A helical minibinder against a bacterial Xcc1710-like protein

A glutamate on a strand, its charge set among isoleucines and a methionine, marked the binding site on this bacterial Xcc1710-like domain-containing protein. All structures and binding effects below, however plausible, were computed rather than measured.

Target sequence: MLHQQSTPNVNTIRAIEPGRIKINDQFYDNSLLVTAEIIDNNWIVNKPEELTVEIIEELLNHQPEIIIIGSGLKHHFLDPMLTLTATQQGIGIEIMTTEAACHTYNILIGEDRDVLAALII

Starting binder: NRLLELLKEDRAKAALYFASSIKQNIKYYYKEKQPDDPEMKLEIAKSEKETAEKVAKAIEKAAEEYGDEELKEVAEEILKEVIEELIDFFLSQ

Predicted complex (target, then binder):
Amino acid sequence: MLHQQSTPNVNTIRAIEPGRIKINDQFYDNSLLVTAEIIDNNWIVNKPEELTVEIIEELLNHQPEIIIIGSGLKHHFLDPMLTLTATQQGIGIEIMTTEAACHTYNILIGEDRDVLAALII
Amino acid sequence: NRLLELLKEDRAKAALYFASSIKQNIKYYYKEKQPDDPEMKLEIAKSEKETAEKVAKAIEKAAEEYGDEELKEVAEEILKEVIEELIDFFLSQ
């Protein structure tokens, strides 16, 4: 019988608290990128208004299947021009609140999808 | 007091968050950022459809693995709702 378990040592978001996110056993209190294999807690984007084509291209360099952007506590809308490069590469990209992004990331990582979450905190 | 515990699987909540977010983004593009340029409208529609398909497929697989019929129905509705919003988007011009 096939047993469905999360892959050992994949980064999983465990909790959201005011001003910080728990990934595995550790809290992070600044904006970060997370995939199954990496946590980059030096991501310099602190507000969704700071997103630029250059920032999106930085995310695309990871070559994920899907990019999920968490905009913080408030929903923020992307300029469609920011998403064109991702679309041309066949990479899905969507923005939502950071809480929604954490939930979406966990489903995708649980299904072994190649997802990058860029989470503004 | 808003500690949110994500250790418990809440797959239906994740699906609802995604569906709400993508619908809001399509409506925003329709009302605020989309000019009359047909090529840009098509690229936006392609982007939203591709992302919705990838996420909905993952949610559907999770629903099958856990035997969660409610989650499966939500996954199927995500694509339907996205397509309906995109049709409305194109008909606005």

The 93-residue binder met the site with two helices. From helix 1, Asn25 hydrogen-bonded to that glutamate, target Glu94, and to target His75 and the Ile95 backbone. Helix 2 ran past target Leu84, Thr87, Ile66 and Glu111. Below, residues belong to the binder unless marked as the target's. Each mutant was made from, and compared with, the best design so far, called the working design.

(1) The predicted outcome of p.Ser21Gly with p.Ile44Phe was a loss of binding. In helix 1, glycine gave up the serine's contact with target Met96, while Phe44 in helix 2 still met target Pro80. The pose shifted, perhaps because glycine loosened the helix or the ring needed more room.

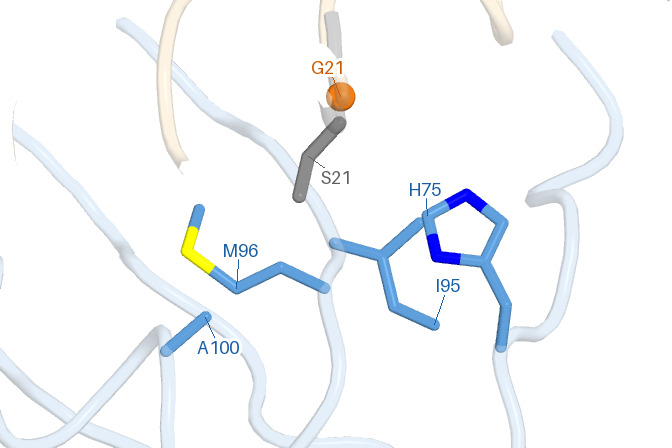
The p.Ser21Gly change near target His75, Ile95 and Met96, with the old side chain gray, the new residue orange and the target blue. Throughout, dashed lines are the polar contacts of just the one model drawn; a bond that most other predictions lack is treated as absent in the text.

(2) It seemed that p.Arg2Glu and p.Leu4Lys, placed in the working design, were unfavorable to predicted binding. Neither position, at the start of helix 1, held a lasting target contact before or after. Asp10 gained a hydrogen bond to target His103, so the contacts left the decline unexplained.

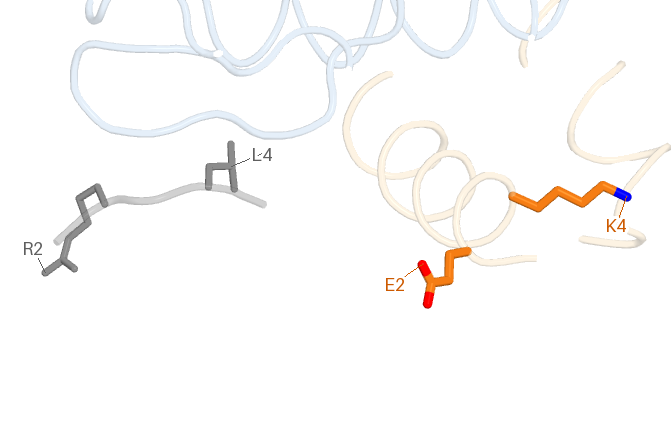
The p.Arg2Glu and p.Leu4Lys changes, with the old binder overlaid on the new pose and no target residue nearby.

(3) As I read the prediction, p.Arg2Met with p.Ala14Tyr was a non-event for binding. Met2 reached target Glu99, while Tyr14 in helix 1 kept the alanine's contact with target His103 but lost target Ile107. Gains and losses may have cancelled, and neither change was kept.

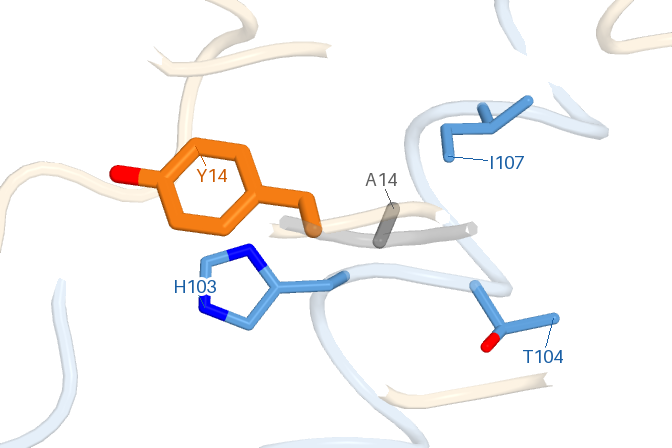
The p.Ala14Tyr change beside target His103, Thr104 and Ile107.

(4) For p.Glu48Gly with p.Glu65Tyr, the computed verdict was strongly unfavorable. These helix 2 glutamates had sat near like charges, target Glu94 and Glu111 respectively, yet without them the binder could not be placed reliably. A mid-helix glycine may have cost more than any relief of repulsion returned.

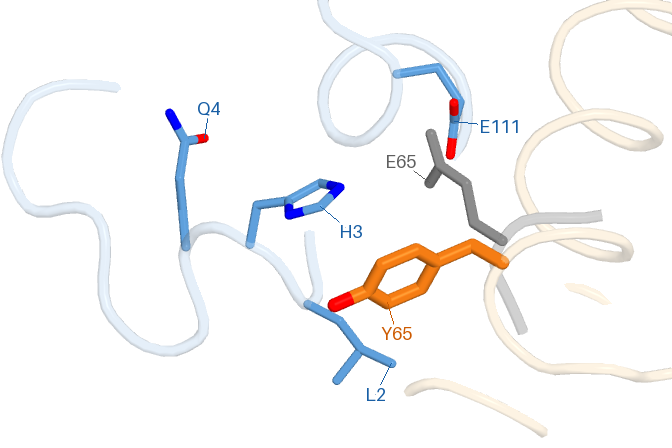
The p.Glu65Tyr change near target His3 and Glu111.

(5) With p.Ser21Tyr and p.Tyr29Val included, the binder was expected to fall far short of the working design. Ser21 had rested against target Met96, and Tyr29, further along helix 1, against target Pro80. No dependable pose emerged. Crowding at position 21 and lost ring packing at 29 were both plausible causes.

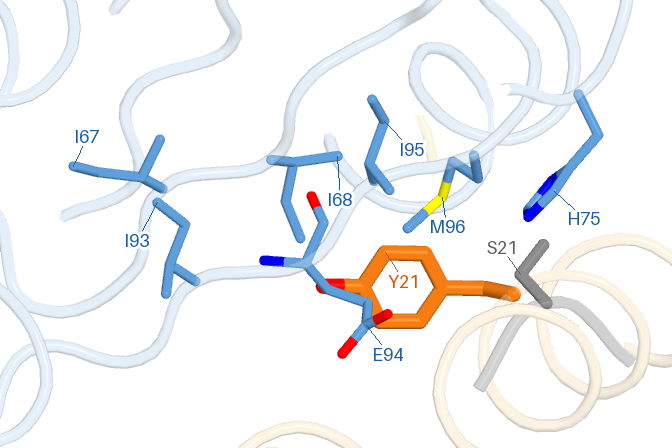
The p.Ser21Tyr change, overlaid on the earlier pose, among target His75, Glu94, Ile95 and Met96.

(6) The modelled result of p.Glu48Asn with p.Lys54Arg was a large loss of binding. In helix 2, Lys54 had hydrogen-bonded to the backbone of target Glu65 and Gly90. Arginine preserved the charge, but the pose was too uncertain to interpret. Glu48 had now been replaced in two such mutants, though never alone.

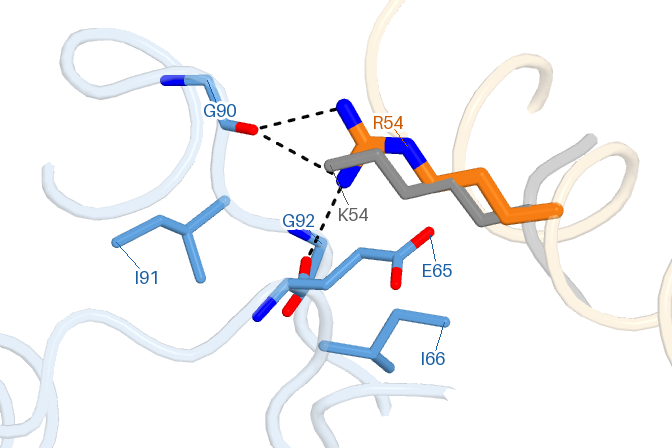
The p.Lys54Arg change near target Glu65, Ile66 and Gly90.

(7) In the working design, p.Gln24Asn and p.Tyr28Glu appeared highly unfavorable to predicted binding. Both original helix 1 residues had leaned on target Phe77, and the mutant had no trustworthy placement. A shorter amide and a carboxylate probably made poor cover for that aromatic ring.

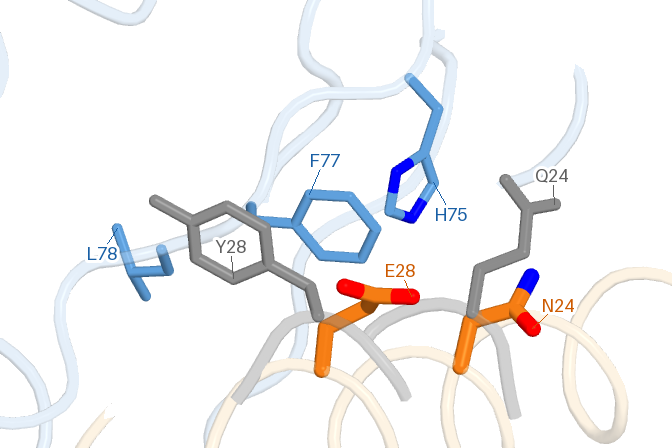
The p.Gln24Asn and p.Tyr28Glu changes beside target His75, Phe77 and Leu78.

(8) To my eye, p.Phe18Tyr with p.Ala62Arg was a loss for computed binding. Tyr18 in helix 1 pressed on target Met96, which phenylalanine had only grazed, and Arg62 in helix 2 formed a salt bridge with target Glu111. However, Thr51 and Lys54 lost their hydrogen bonds to the target backbone, which may have mattered more.

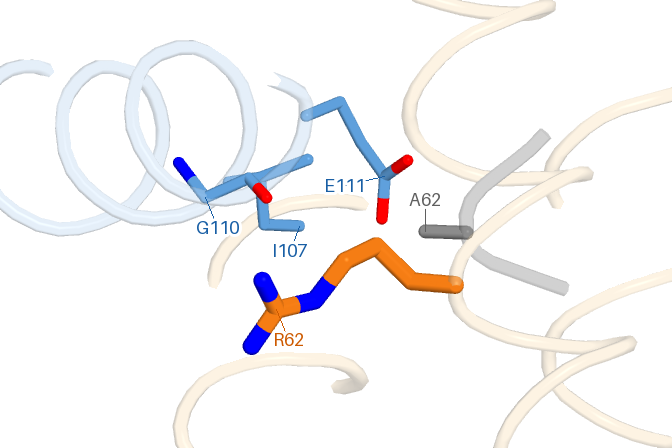
The p.Ala62Arg change near target Ile107 and Glu111.

(9) On p.Leu4Lys with p.Ala62Ile, the predicted verdict was unfavorable. Position 4 still lacked a stable contact, and Ile62 touched target Glu111 as alanine had. Salt bridges appeared elsewhere, but the hydrogen bonds from Ser47 to target Thr87 and from Thr51 to the target Ile93 backbone disappeared. Bulk at 62 perhaps disturbed the seating of helix 2.

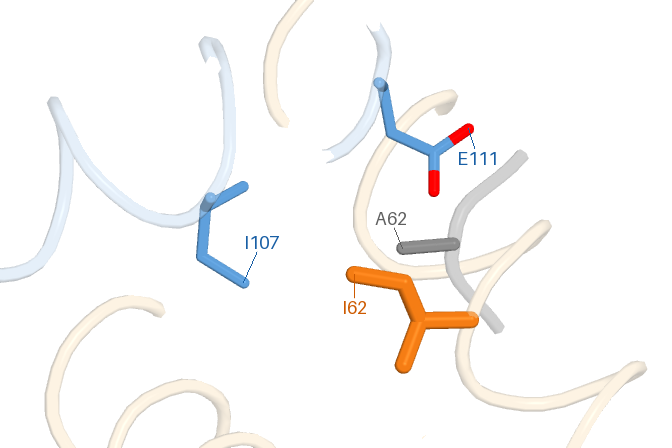
The p.Ala62Ile change near target Ile107 and Glu111.

(10) As long as it carried p.Arg2Lys and p.Lys54Ile, the binder was predicted to outbind the working design. Position 2 remained without a steady partner. Ile54 gave up the lysine's hydrogen bonds but stayed against target Glu65 and Ile66. Thr51 also reached target Ile66, and Lys33 paired with target Asp79. A compact hydrophobic residue plausibly suited the target's isoleucine, although neither change was tested alone. Both were carried forward.

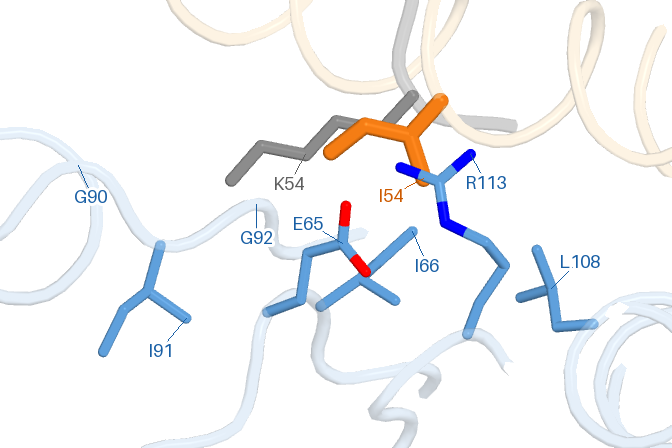
The p.Lys54Ile change among target Glu65, Ile66, Leu108 and Arg113.

(11) The outcome of p.Gln24Thr with p.Thr51Tyr was a steep drop in predicted binding. Gln24 had touched target Phe77, Thr51 in helix 2 had touched target Ile66, and the new complex could not be modelled with confidence. Tyrosine may have been too large to lie against the target's strands.

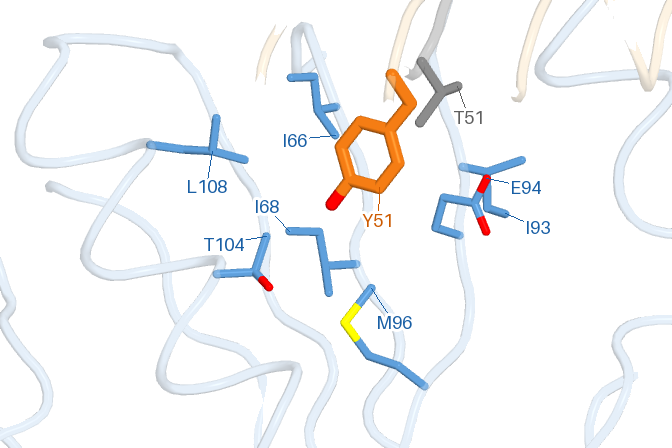
The p.Thr51Tyr change among target Ile66, Glu94, Met96 and Leu108.

(12) It seemed that p.Glu43Asp with p.Ser47Ala was very damaging to modelled binding. Both helix 2 positions had contacted target Thr87. The shorter Asp43 scarcely reached it, and Ala47 kept the contact but lost the hydrogen bond. Reach, polar bonding or both apparently mattered here.

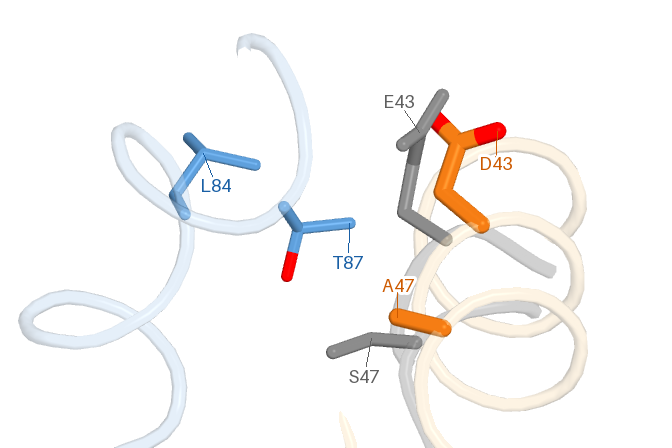
The p.Glu43Asp and p.Ser47Ala changes facing target Leu84 and Thr87.

(13) The way I saw it, p.Ile54Trp with p.Lys57Glu was a heavy loss for predicted binding. Trp54 added contacts with target Leu108 and Arg113, and Glu57 formed a salt bridge with that arginine, which lysine had only brushed. Meanwhile, Asn25 lost its bond to target His75 and Thr51 left target Ile66. The large ring may have gained local contacts at the expense of the wider fit.

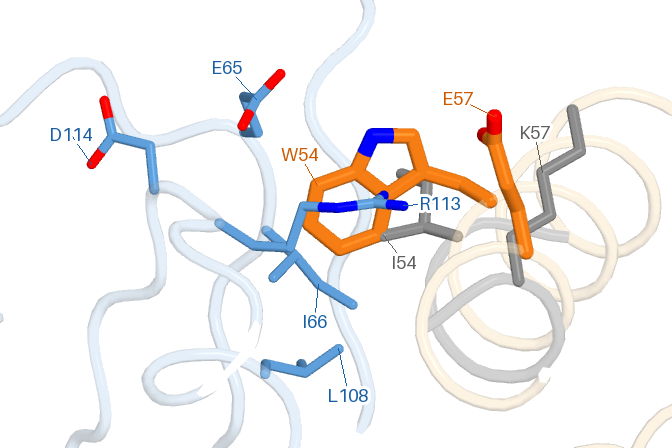
The p.Ile54Trp and p.Lys57Glu changes near target Ile66, Leu108 and Arg113.

(14) For p.Lys13Gln with p.Ala14Val, the modelled verdict was sharply unfavorable. Gln13 lost the lysine's contact with target His103. Val14 added target Thr104 to its partners, but Asn25 no longer bonded to the target Ile95 backbone. The branched valine possibly nudged helix 1 out of place.

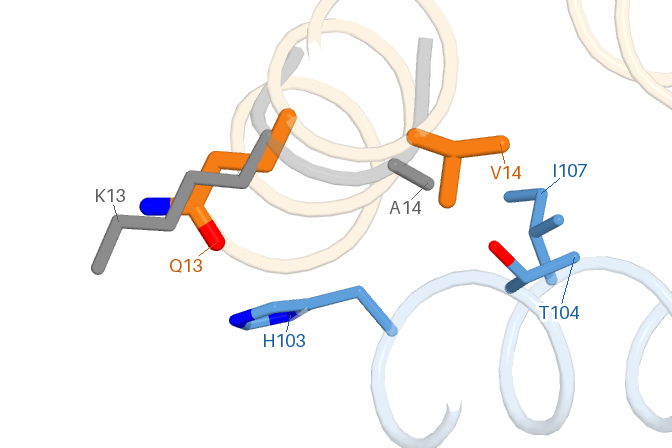
The p.Lys13Gln and p.Ala14Val changes against target His103, Thr104 and Ile107.

(15) With p.Leu7Val and p.Asp10Tyr included, the binder was expected to underperform the working design. Both helix 1 residues had engaged target His3, leucine by packing and aspartate by a hydrogen bond to its backbone. Val7 made no lasting contact, and Tyr10 lay on target His103 instead. Releasing the target's N-terminal segment may have been the cost.

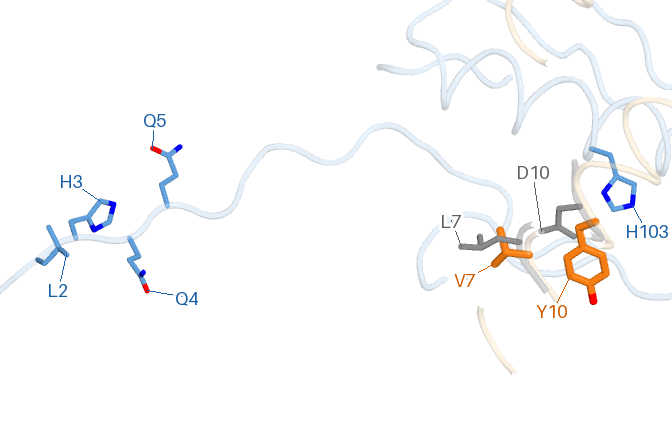
The p.Leu7Val and p.Asp10Tyr changes near target His3 and His103.

(16) The computed outcome of p.Ile54Met with p.Glu65Met was weaker binding. Met54 kept target Ile66 but traded target Glu65 for target Leu108 and Arg113. Binder Met65 removed a like charge near target Glu111 without finding a partner, and Lys33 lost its salt bridge. Flexible methionine perhaps held position 54 less firmly than isoleucine.

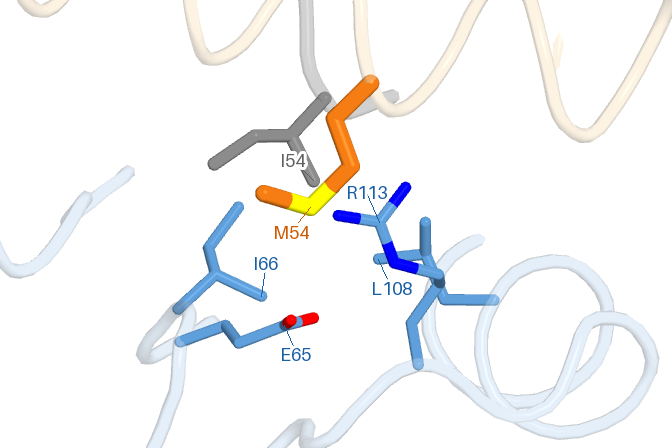
The p.Ile54Met change among target Glu65, Ile66, Leu108 and Arg113.

(17) Placed in the working design, p.Ile44Leu and p.Ser47Asn appeared favorable to predicted binding. Where isoleucine had met only target Pro80, Leu44 also covered target Thr83 and Leu84. Asn47 exchanged the serine's hydrogen bond to target Thr87 for one to the target Ile93 backbone, and Thr51 bonded to target Glu94. Leucine's shape and the amide's longer reach probably seated helix 2 better. The pair was carried forward.

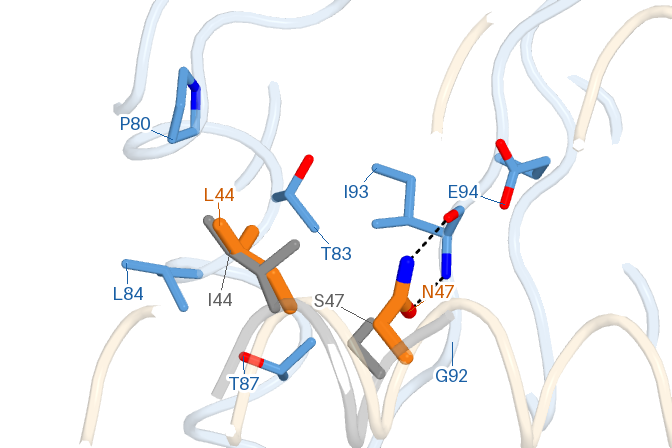
The p.Ile44Leu and p.Ser47Asn changes near target Pro80, Thr83, Leu84, Thr87 and Ile93.

(18) In my reading, p.Asp10Tyr with p.Ser21Ala made no real difference to computed binding. Tyr10 lay against target His103 and Asn106, where aspartate had hardly made contact. Ala21 preserved the contact with target Met96, suggesting that a small side chain could serve without a hydroxyl. Neither change was kept.

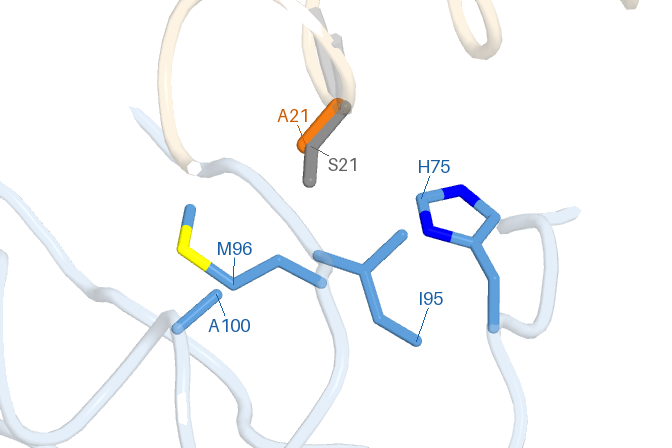
The p.Ser21Ala change near target His75, Ile95 and Met96.

(19) On p.Tyr17Phe with p.Leu44Arg, the predicted verdict was severely unfavorable. Phe17 in helix 1 kept target Glu99 and Ala100 but lost target His103. Arg44 hydrogen-bonded to target Thr83 and the Pro80 backbone but left target Leu84, and the bonds from Asn47 to target Ile93 and Thr51 to target Glu94 vanished. A long, charged side chain may have suited this largely nonpolar patch poorly.

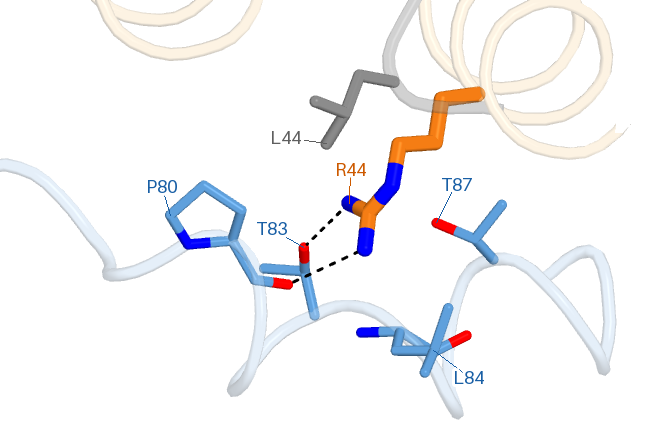
The p.Leu44Arg change facing target Pro80, Thr83, Leu84 and Thr87.

The best design overall was mutant 17, which carried p.Arg2Lys, p.Ile44Leu, p.Ser47Asn and p.Lys54Ile. Its interface was modelled with confidence, and it was predicted to bind far better than the starting binder.

Final binder: NKLLELLKEDRAKAALYFASSIKQNIKYYYKEKQPDDPEMKLELAKNEKETAEIVAKAIEKAAEEYGDEELKEVAEEILKEVIEELIDFFLSQ

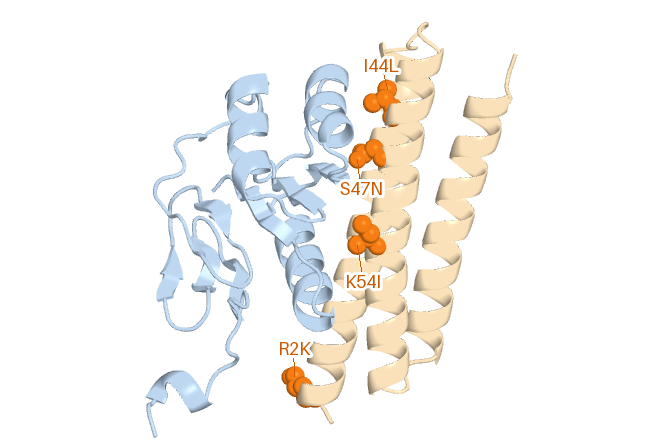
The final complex, with the target pale blue, the binder pale orange and the side chains that differ from the start as orange spheres.

On helix 2, the predictions favored medium-sized hydrophobic residues flanking compact polar ones. Leu44 covered the target's Pro80 to Leu84 patch, and Ile54 lay by target Glu65 and Arg113. Between them, Asn47 bonded to the target Ile93 backbone and Thr51 to target Glu94.

On helix 1, they favored keeping the starting contacts: Lys13, Ala14 and Tyr17 around target His103, serine or alanine at 21 against target Met96, and Gln24 and Tyr28 over target Phe77. Asn25, never itself changed, supplied hydrogen bonds at the center of the site.

Because changes came in pairs, the warnings for single positions remained inferences. The predictions disfavored glycine at 21 or 48, large rings at 21, 51 or 54, extra bulk at 62 and arginine at 44. Removing a like charge or adding a salt bridge did not ensure an improvement, and new contacts often failed to pay when hydrogen bonds near the target's Ile93 to Met96 strand were lost.